# Reading an Antibody Interface on an ATP-Cone Domain

## The two sequences

The target is an ATP-cone domain-containing protein from Clostridiaceae; the sequence used may be only one domain of it. The binder is an antibody Fv, a heavy chain (H:) paired with a light chain (L:). Structures and outcomes alike are computed here, and no assay stands behind them.

Target: MKIIKKDGRIQDLEVEKIKNSIWGASKDSNTIINESDLKILTNRVIKIVTEIRGRDGITSSYEVQAIIIESLYKDGFKRIANAYLRY

Starting binder: VH: EVQLLESGGGLVQPGGSLRLSCAASGFKDYIFLMAWVRQAPGKGLEWVSRIFGFALTTHYADSVKGRFTISRDNSKNTLYLQMNSLRAEDTAVYYCAGVELKFSPESDKFEFTGADHWGQGTLVTVSS VL: DIQMTQSPSSLSASVGDRVTITCRASQSEIYFFAWYQQKPGKAPKLLIYKASNLHTGVPSRFSGSGSGTEFSLTISGLQPDDFATYYCQQLDFEPSTFGQGTKVEIK

Backbone model:
């Protein structure tokens, strides 16, 4: 799976970067997220992207972040989800 | 540009069912959520139900919970509202509304503008 | 649910007037706050988002302000096209809620 970054570069989609992005948003929102929930969220994001684009497809940073936001709302992490939204 | 077109409204007896559709076209950015908003004759706006772009979560106003079901078919870019057990107080114009999620390069964050896209509405009348 | 209370419920004004509509929320921490204009038989039209940002294509005579629980919409130099009903909305808490509306009528 490849990802188009915000600056137009194409990279491999790295699971650890998704996890770190959610962890950073947790800290920015002063909301605790445990490792188990973080793993579940990260795996859901990868599953959804793969279902949409296929295993060998190309996604974008916009699409991945939108899926993260919806997944956080689904699991009740509204404050973390809002850290991705501009105020 | 962006167009939302509702259909499926009409006259129905109490206890009956209707299915509303909203065809969407012309979106340039990711559709963050879509919603049904209704307006009873001479009354204000009421947020009825919403669904996120990947359909991971839905929400319903208490007045319709258990009777209405929101769904979307992303392959057809169409939003639906299945309305069951209809009551006289459900009589309203039903609007489809959409919210796009836009990226701001200045802040390096996503932004949405509220419900910036609306259809023309479809009238549902629930009467004996 | 968050109650959104608009004041006044209606007003009469002349072309060229400055009018201000207020909206009070029953809770604070509202960041996704919007104003809409609606004319008879038409869908609502977004005017202002995030309390003070003018939506694309909206005339600069419209302005919004406020934070927390108190929000205002101001029309400076009212035009014939501005006679309509105006609604506030919060999008932070589920369900999203609208104010009851403010009808702006020609004097």
């Amino acid at each position: 799976m490849k990802i188009i970054k915000k600056d137009g570069r194409i990279q491999d989609l790295e699971v650890e970067k998704i996890k770190n992005s959610i962890w950073g948003a947790s800290k920015d929102s002063n909301t605790i997220i445990n490792e188990s929930d973080l793993k579940i969220l990260t795996n859901r994001v990868i599953k959804i992207v793969t279902e949409i684009r296929g295993r060998d497809g190309i996604t974008s940073s916009y699409e991945v972040q939108a899926i993260i936001i919806e997944s956080l709302y689904k699991d009740g992490f509204k404050r973390i989800a809002n850290a991705y939204l501009r105020y | 540009e962006v167009q939302l077109l509702e259909s499926g409204g009409g006259l129905v007896q109490p206890g009956g069912s209707l299915r509303l559709s909203c065809a969407a076209s012309g979106f340039k950015d990711y559709i963050f959520l879509m919603a049904w908003v209704r307006q009873a004759p001479g009354k204000g706006l009421e947020w009825v139900s919403r669904i996120f772009g990947f359909a991971l979560t839905t929400h319903y106003a208490d007045s319709v919970k258990g009777r209405f079901t929101i769904s979307r078919d992303n392959s057809k870019n169409t939003l639906y509202l299945q309305m069951n057990s209809l009551r006289a107080e459900d009589t309203a114009v039903y609007y489809c509304a959409g919210v796009e999620l836009k990226f701001s390069p200045e802040s390096d964050k996503f932004e949405f503008t509220g419900a910036d896209h609306w259809g023309q509405g479809t009238l549902v009348t629930v009467s004996s | 649910d968050i109650q959104m209370t608009q004041s006044p419920s209606s007003l009469s004004a002349s072309v060229g007037d400055r009018v201000t509509i207020t909206c009070r929320a029953s809770q604070s921490e509202i960041y996704f706050f919007a104003w809409y204009q609606q004319k008879p038989g038409k869908a609502p039209k977004l005017l202002i988002y995030k309390a003070s940002n003018l939506h694309t294509g909206v005339p600069s005579r419209f302005s919004g302000s406020g934070s927390g629980t108190e929000f205002s919409l101001t029309i400076s130099g009212l035009q014939p096209d501005d006679f309509a009903t105006y609604y506030c909305q919060q999008l932070d808490f589920e369900p999203s809620t609208f104010g009851q509306g403010t009808k702006v009528e020609i004097k």

Residues are numbered sequentially along each chain, not by an antibody scheme. Binder residues carry H: or L:; target residues carry no prefix.

## The site

The target offers a helical face with greasy patches (I48, I52, A66, I67, I69) and one prominent acid, E70. Beside it lie Y62, Y73 and the chain end, L85, R86 and Y87. Basic residues, K6, K74, K78 and R86, surround these patches.

In the starting model, CDR-H2 covers the helical face: H:F54 packs against I52, A66, I67 and E70, while backbone groups of the loop hydrogen-bond to E70. CDR-H3 runs from K6 and Y62 to the chain end, where the light chain joins it. Each variant below changes the best design so far, called the reference.

## The chain end, the helical face and K6

The first variant carries two substitutions, H:F112Y and L:F93L. It scores level with the reference, which stays. H:Y112 still packs on L85, as the phenylalanine did. L:F93 has only a marginal contact with K78, and L:L93 has no steady one. Probably neither position depends much on the exact side chain, though the pair cannot separate them.

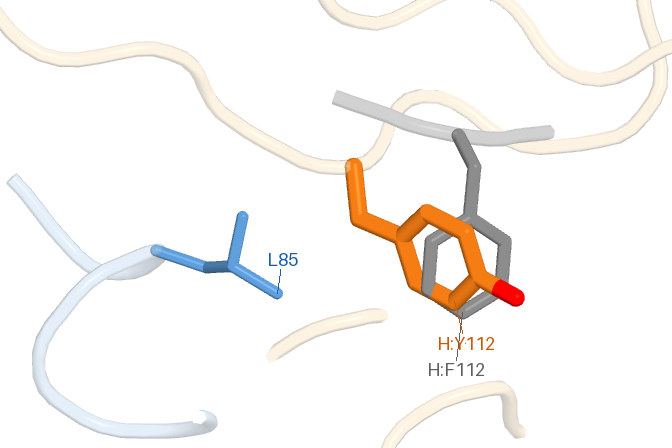
Close-up of H:F112Y, with the old side chain in gray, the new one in orange and the target's L85 in blue. In every panel, a dashed line is a polar contact in that particular model; a bond that most other predictions lack is treated as absent in the text.

The next variant has a single substitution in CDR-H2, H:F54V. It scores below the reference and is dropped. The phenylalanine touches I52, A66, I67 and E70; the model does not place the valine with confidence. A likely reason is size: valine has less surface to cover this greasy patch.

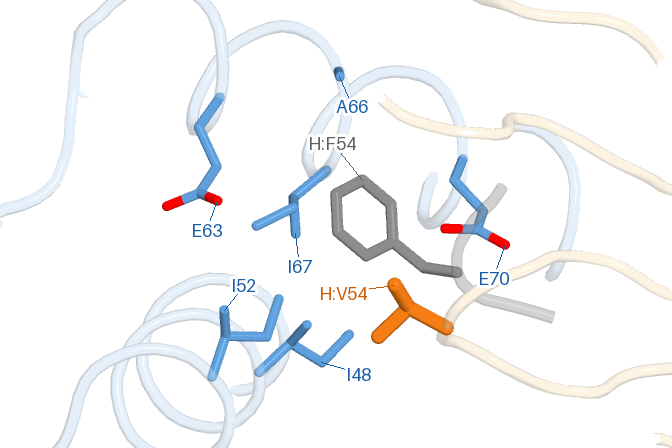
Close-up of H:F54V in CDR-H2, with target residues including I52, A66, I67 and E70.

In CDR-H3, H:F103Y is tested alone. It scores level with the reference, so nothing is carried forward. Tyrosine keeps the packing on K6 and Y62, which plausibly explains the small effect: the ring remains, and only a hydroxyl is added.

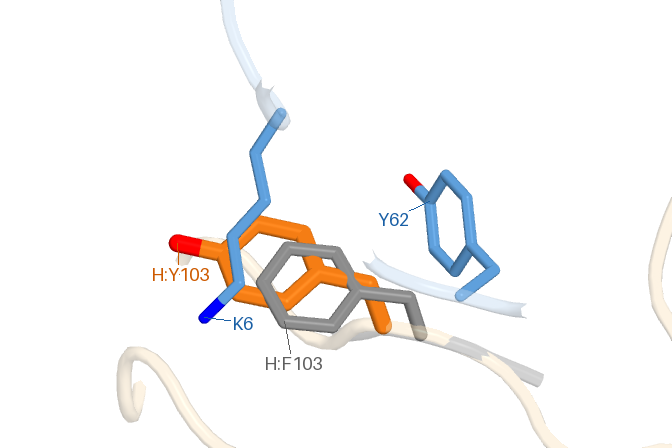
Close-up of H:F103Y in CDR-H3, with the target's K6 and Y62.

On the light chain, L:F32I in CDR-L1 also scores level, and the reference stands. Both side chains pack on L85. Isoleucine is smaller but still hydrophobic, which seems to be enough beside a leucine.

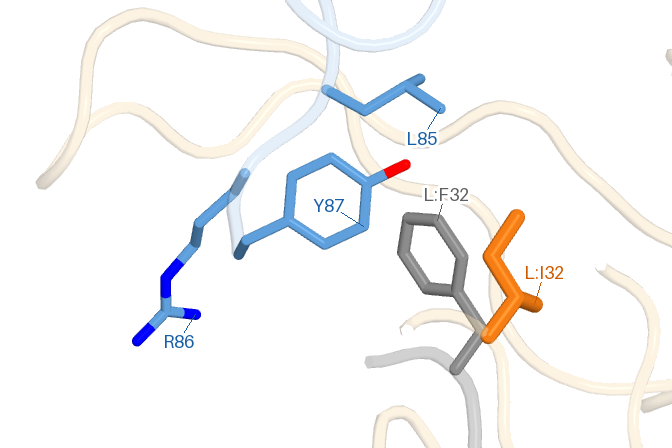
Close-up of L:F32I in CDR-L1, with the target's L85, R86 and Y87.

## CDR-H2 on the helical face

Two heavy-chain substitutions come together here, H:F54L and H:D108S. This variant scores far below the reference and is set aside. Leucine at 54 has no reliable placement, and neither does serine at 108, where the aspartate forms a salt bridge with K6. Serine has no charge to offer that lysine, so both changes may contribute; the pair does not show which matters more.

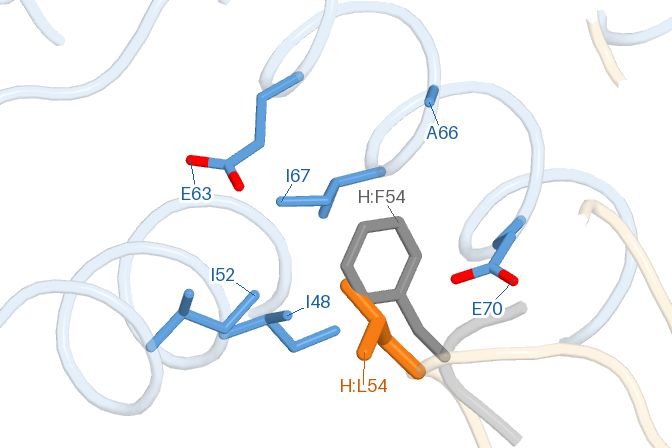
Close-up of H:F54L, with target residues including I52, A66, I67 and E70.

The following variant combines H:G53I with H:L56F. It scores below the reference, which is kept. In the reference, the backbones of both residues hydrogen-bond to E70, and the H:L56 side chain packs on I48, E70 and S71. The new residues are not confidently positioned. Added bulk at both sites may disturb a close-fitting loop, but the blame cannot be divided.

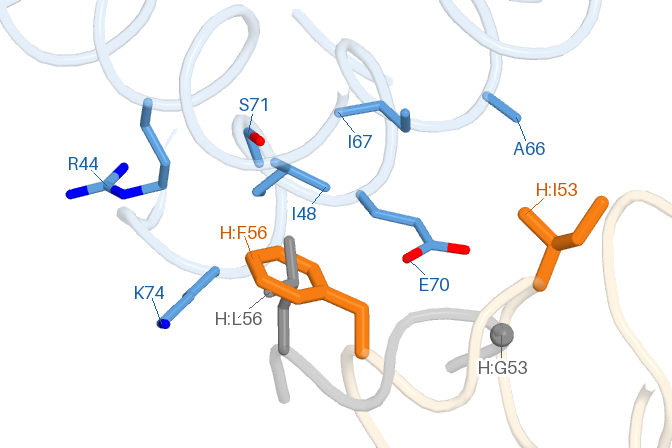
Close-up of H:G53I and H:L56F, with target residues including I48, E70, S71 and K74.

Now H:F52P joins H:F54I. The variant scores far below the reference and goes no further. H:F52 packs on E70 and Y73, and H:F54 on its patch nearby; confidence in both contacts disappears. The change removes two aromatic rings at once, a probable loss of packing surface, though proline's rigidity could also matter.

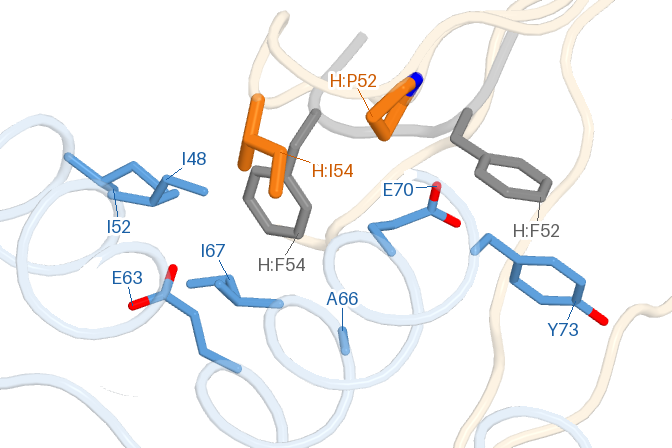
Close-up of H:F52P and H:F54I, with target residues including I52, I67, E70 and Y73.

## CDR-H3 near K6, and the light-chain loop

Position 103 returns with H:F103Q as the only substitution. It scores above the reference and is carried forward. The glutamine itself makes only a marginal contact with K6, and the salt bridge from H:D108 to K6 is lost. In exchange, the backbones of H:S104 and H:S107 now hydrogen-bond to K6. The side chain's own contacts therefore do not explain the gain; a polar residue may simply suit this lysine-flanked spot better than a greasy ring.

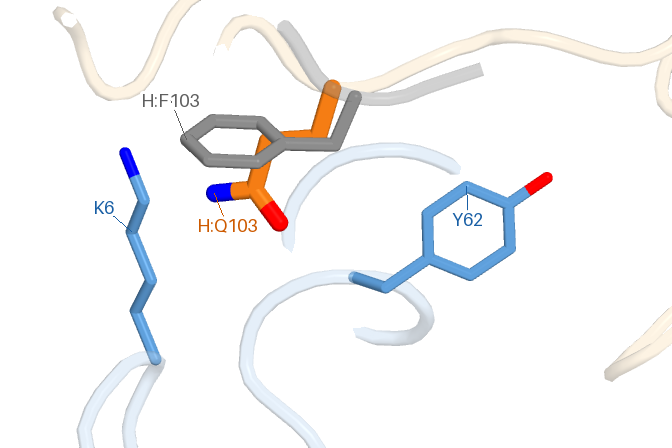
Close-up of H:F103Q in CDR-H3, with the target's K6 and Y62.

Against this new reference, CDR-L1 receives L:E29D and L:Y31N. The variant scores below it and is not kept. Residue 29 has no steady target contact before or after. Residue 31 packs on Y87 in both models, but asparagine is smaller and lacks the aromatic ring, so its packing is probably weaker. That remains tentative, since the two changes came together.

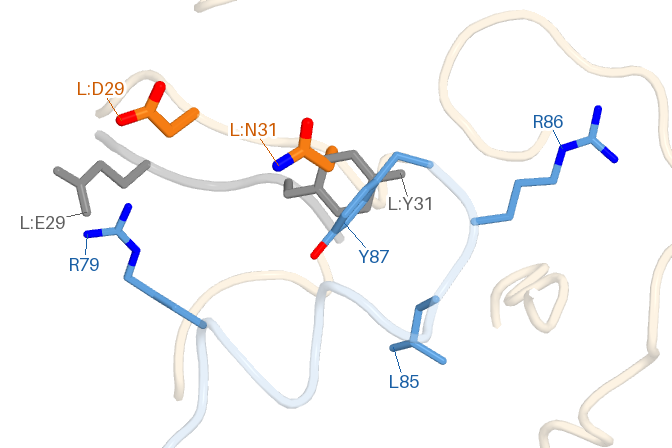
Close-up of L:E29D and L:Y31N, with target residues including R86 and Y87.

## The heavy-chain loops together

Two tryptophans enter at once, H:L56W in CDR-H2 and H:F110W in CDR-H3. This variant scores far below the reference and is rejected. In the reference, H:L56 packs on I48, E70, S71 and K74, while H:F110 packs on Y62, Q65 and I69 and pairs its backbone with Y84 and R86. Neither tryptophan is placed with confidence. Their size is a reasonable suspect, without saying which one does the harm.

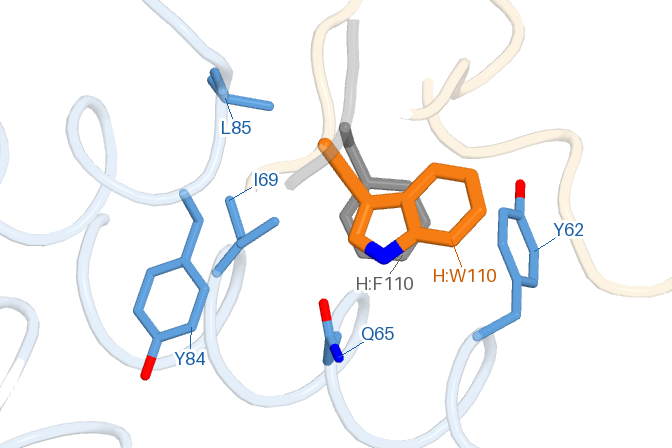
Close-up of H:F110W, laid onto the earlier design's pose, with target residues including Y62, Q65, I69 and Y84.

The next pair lies in CDR-H3: H:L101W and H:S107D. It scores below the reference, which remains in place. Yet the contact list looks healthy: H:W101 packs on Y62 and I69, and H:D107 forms a salt bridge with R86. H:L101's packing on L85 and the backbone bond from H:S107 to K6 are gone. The contacts do not settle why the result falls.

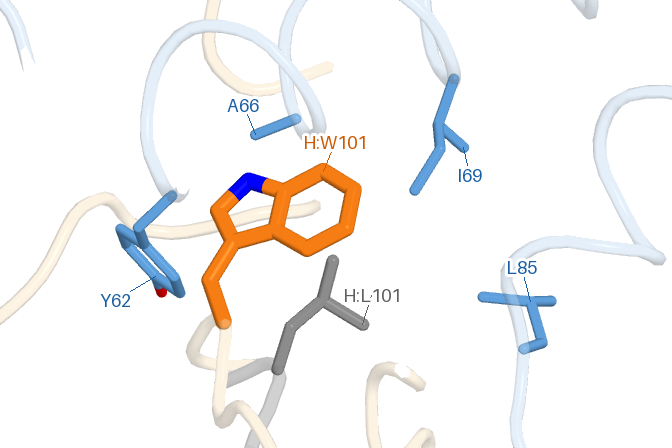
Close-up of H:L101W in CDR-H3, with the target's Y62, A66, I69 and L85.

H:F54Y and H:F110L are then combined. The variant scores above the reference and becomes the new one. H:Y54 keeps the packing on I52, A66, I67 and E70 and adds E63. H:L110 keeps Y62 and the backbone pairing with Y84 and R86 but gives up Q65 and I69. Tyrosine plausibly suits a patch that mixes greasy and acidic residues, since it has both a ring and a polar group; the share due to leucine is unknown.

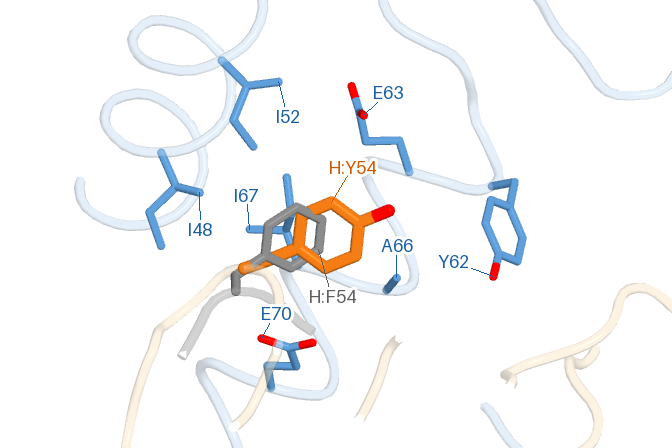
Close-up of H:F54Y in CDR-H2, with target residues including I52, E63, A66, I67 and E70.

From there, H:Y54I is paired with H:K109R. The variant scores far below the reference and is discarded. Isoleucine still reaches I48, I67 and E70 but loses I52, E63 and A66. H:R109 gains a salt bridge with D28, while the backbone pairing of H:L110 with Y84 and R86 vanishes. Losing the aromatic ring at 54 is one likely cause, but the arginine may share it.

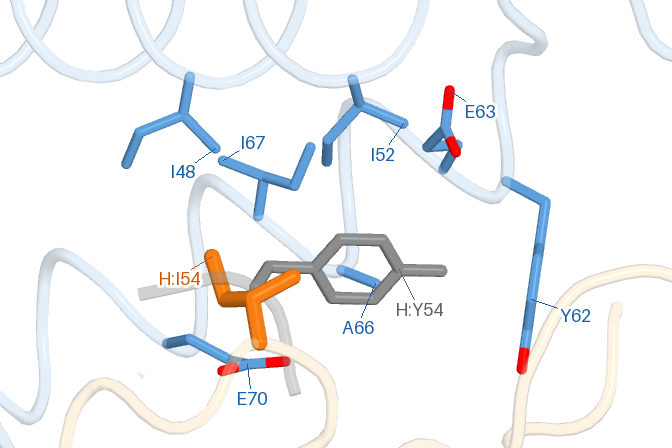
Close-up of H:Y54I in CDR-H2, with target residues including I48, I52, E63, I67 and E70.

## CDR-H1 and the light chain

This variant joins H:Y30R in CDR-H1 to L:K50M in CDR-L2. It scores above the reference and is carried forward. H:R30 packs on I52 just as the tyrosine does. L:K50 sits close to R86, positive beside positive; L:M50 is neutral and packs on R86 and Y87. Relief of that repulsion is a sensible reading, although the arginine's share is not isolated.

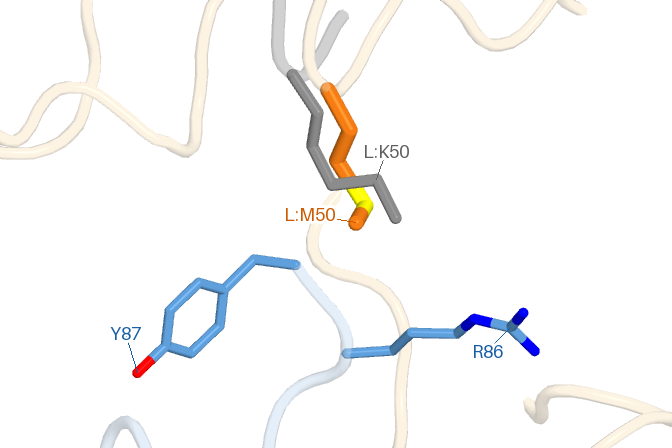
Close-up of L:K50M in CDR-L2, with the target's R86 and Y87.

Finally, L:F32Y changes CDR-L1 alone. It scores far below the reference, which is retained. The tyrosine side chain gains a hydrogen bond to the backbone of R86 and still packs on L85, but contacts with N82 and Y87 are lost. The extra hydroxyl may be poorly suited to a mostly hydrophobic contact, and the new bond does not make up for it in the prediction.

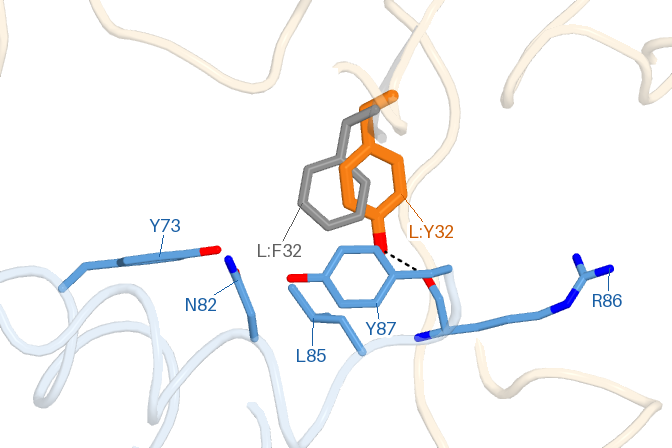
Close-up of L:F32Y in CDR-L1, with target residues including N82, L85, R86 and Y87.

## The whole interface

The best design is therefore the one carrying H:Y30R, H:F54Y, H:F103Q, H:F110L and L:K50M. It scores far above the start, and its interface is predicted with confidence. Whether it binds in reality is unknown.

Final binder: VH: EVQLLESGGGLVQPGGSLRLSCAASGFKDRIFLMAWVRQAPGKGLEWVSRIFGYALTTHYADSVKGRFTISRDNSKNTLYLQMNSLRAEDTAVYYCAGVELKQSPESDKLEFTGADHWGQGTLVTVSS VL: DIQMTQSPSSLSASVGDRVTITCRASQSEIYFFAWYQQKPGKAPKLLIYMASNLHTGVPSRFSGSGSGTEFSLTISGLQPDDFATYYCQQLDFEPSTFGQGTKVEIK

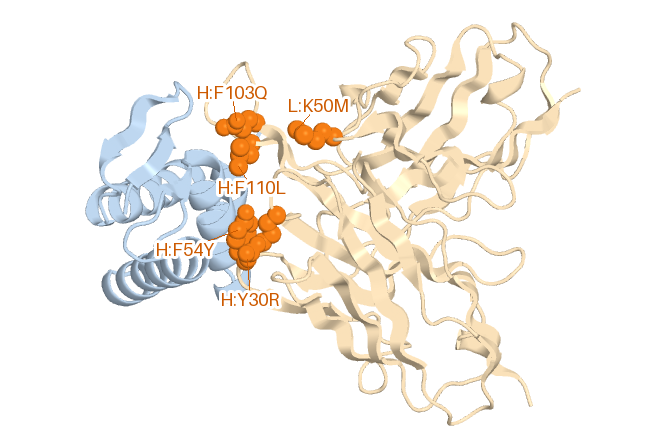
The whole final complex, with the target in pale blue, the binder in pale orange and the side chains that differ from the start as orange spheres.

## What this target wants from a binder

The predictions favor a large aromatic residue at H:54, over I52, A66, I67 and E70. Valine alone scores lower there; leucine and isoleucine also do, though always with a second change. Tyrosine is in the best design, but it arrived with H:F110L.

Around it, the predictions favor keeping H:G53 and H:L56, whose backbones can meet E70. Bulkier replacements do poorly, but only in combinations. At H:110, leucine is acceptable in the best design, while tryptophan is suspect.

Near K6, glutamine at H:103 is the clearest single gain, and tyrosine there changes little. At the chain end, a hydrophobic side chain suits L:32: phenylalanine serves, isoleucine held level in the starting design, and tyrosine is best avoided. An aromatic residue at L:31 looks useful against Y87. At L:50, a neutral, greasy side chain appears preferable to a positive charge beside R86, with the caveat that H:Y30R came with it.

The broader lesson is to match size, greasiness and charge to each patch, and not to trust a new contact by itself: several variants gain one and still score lower.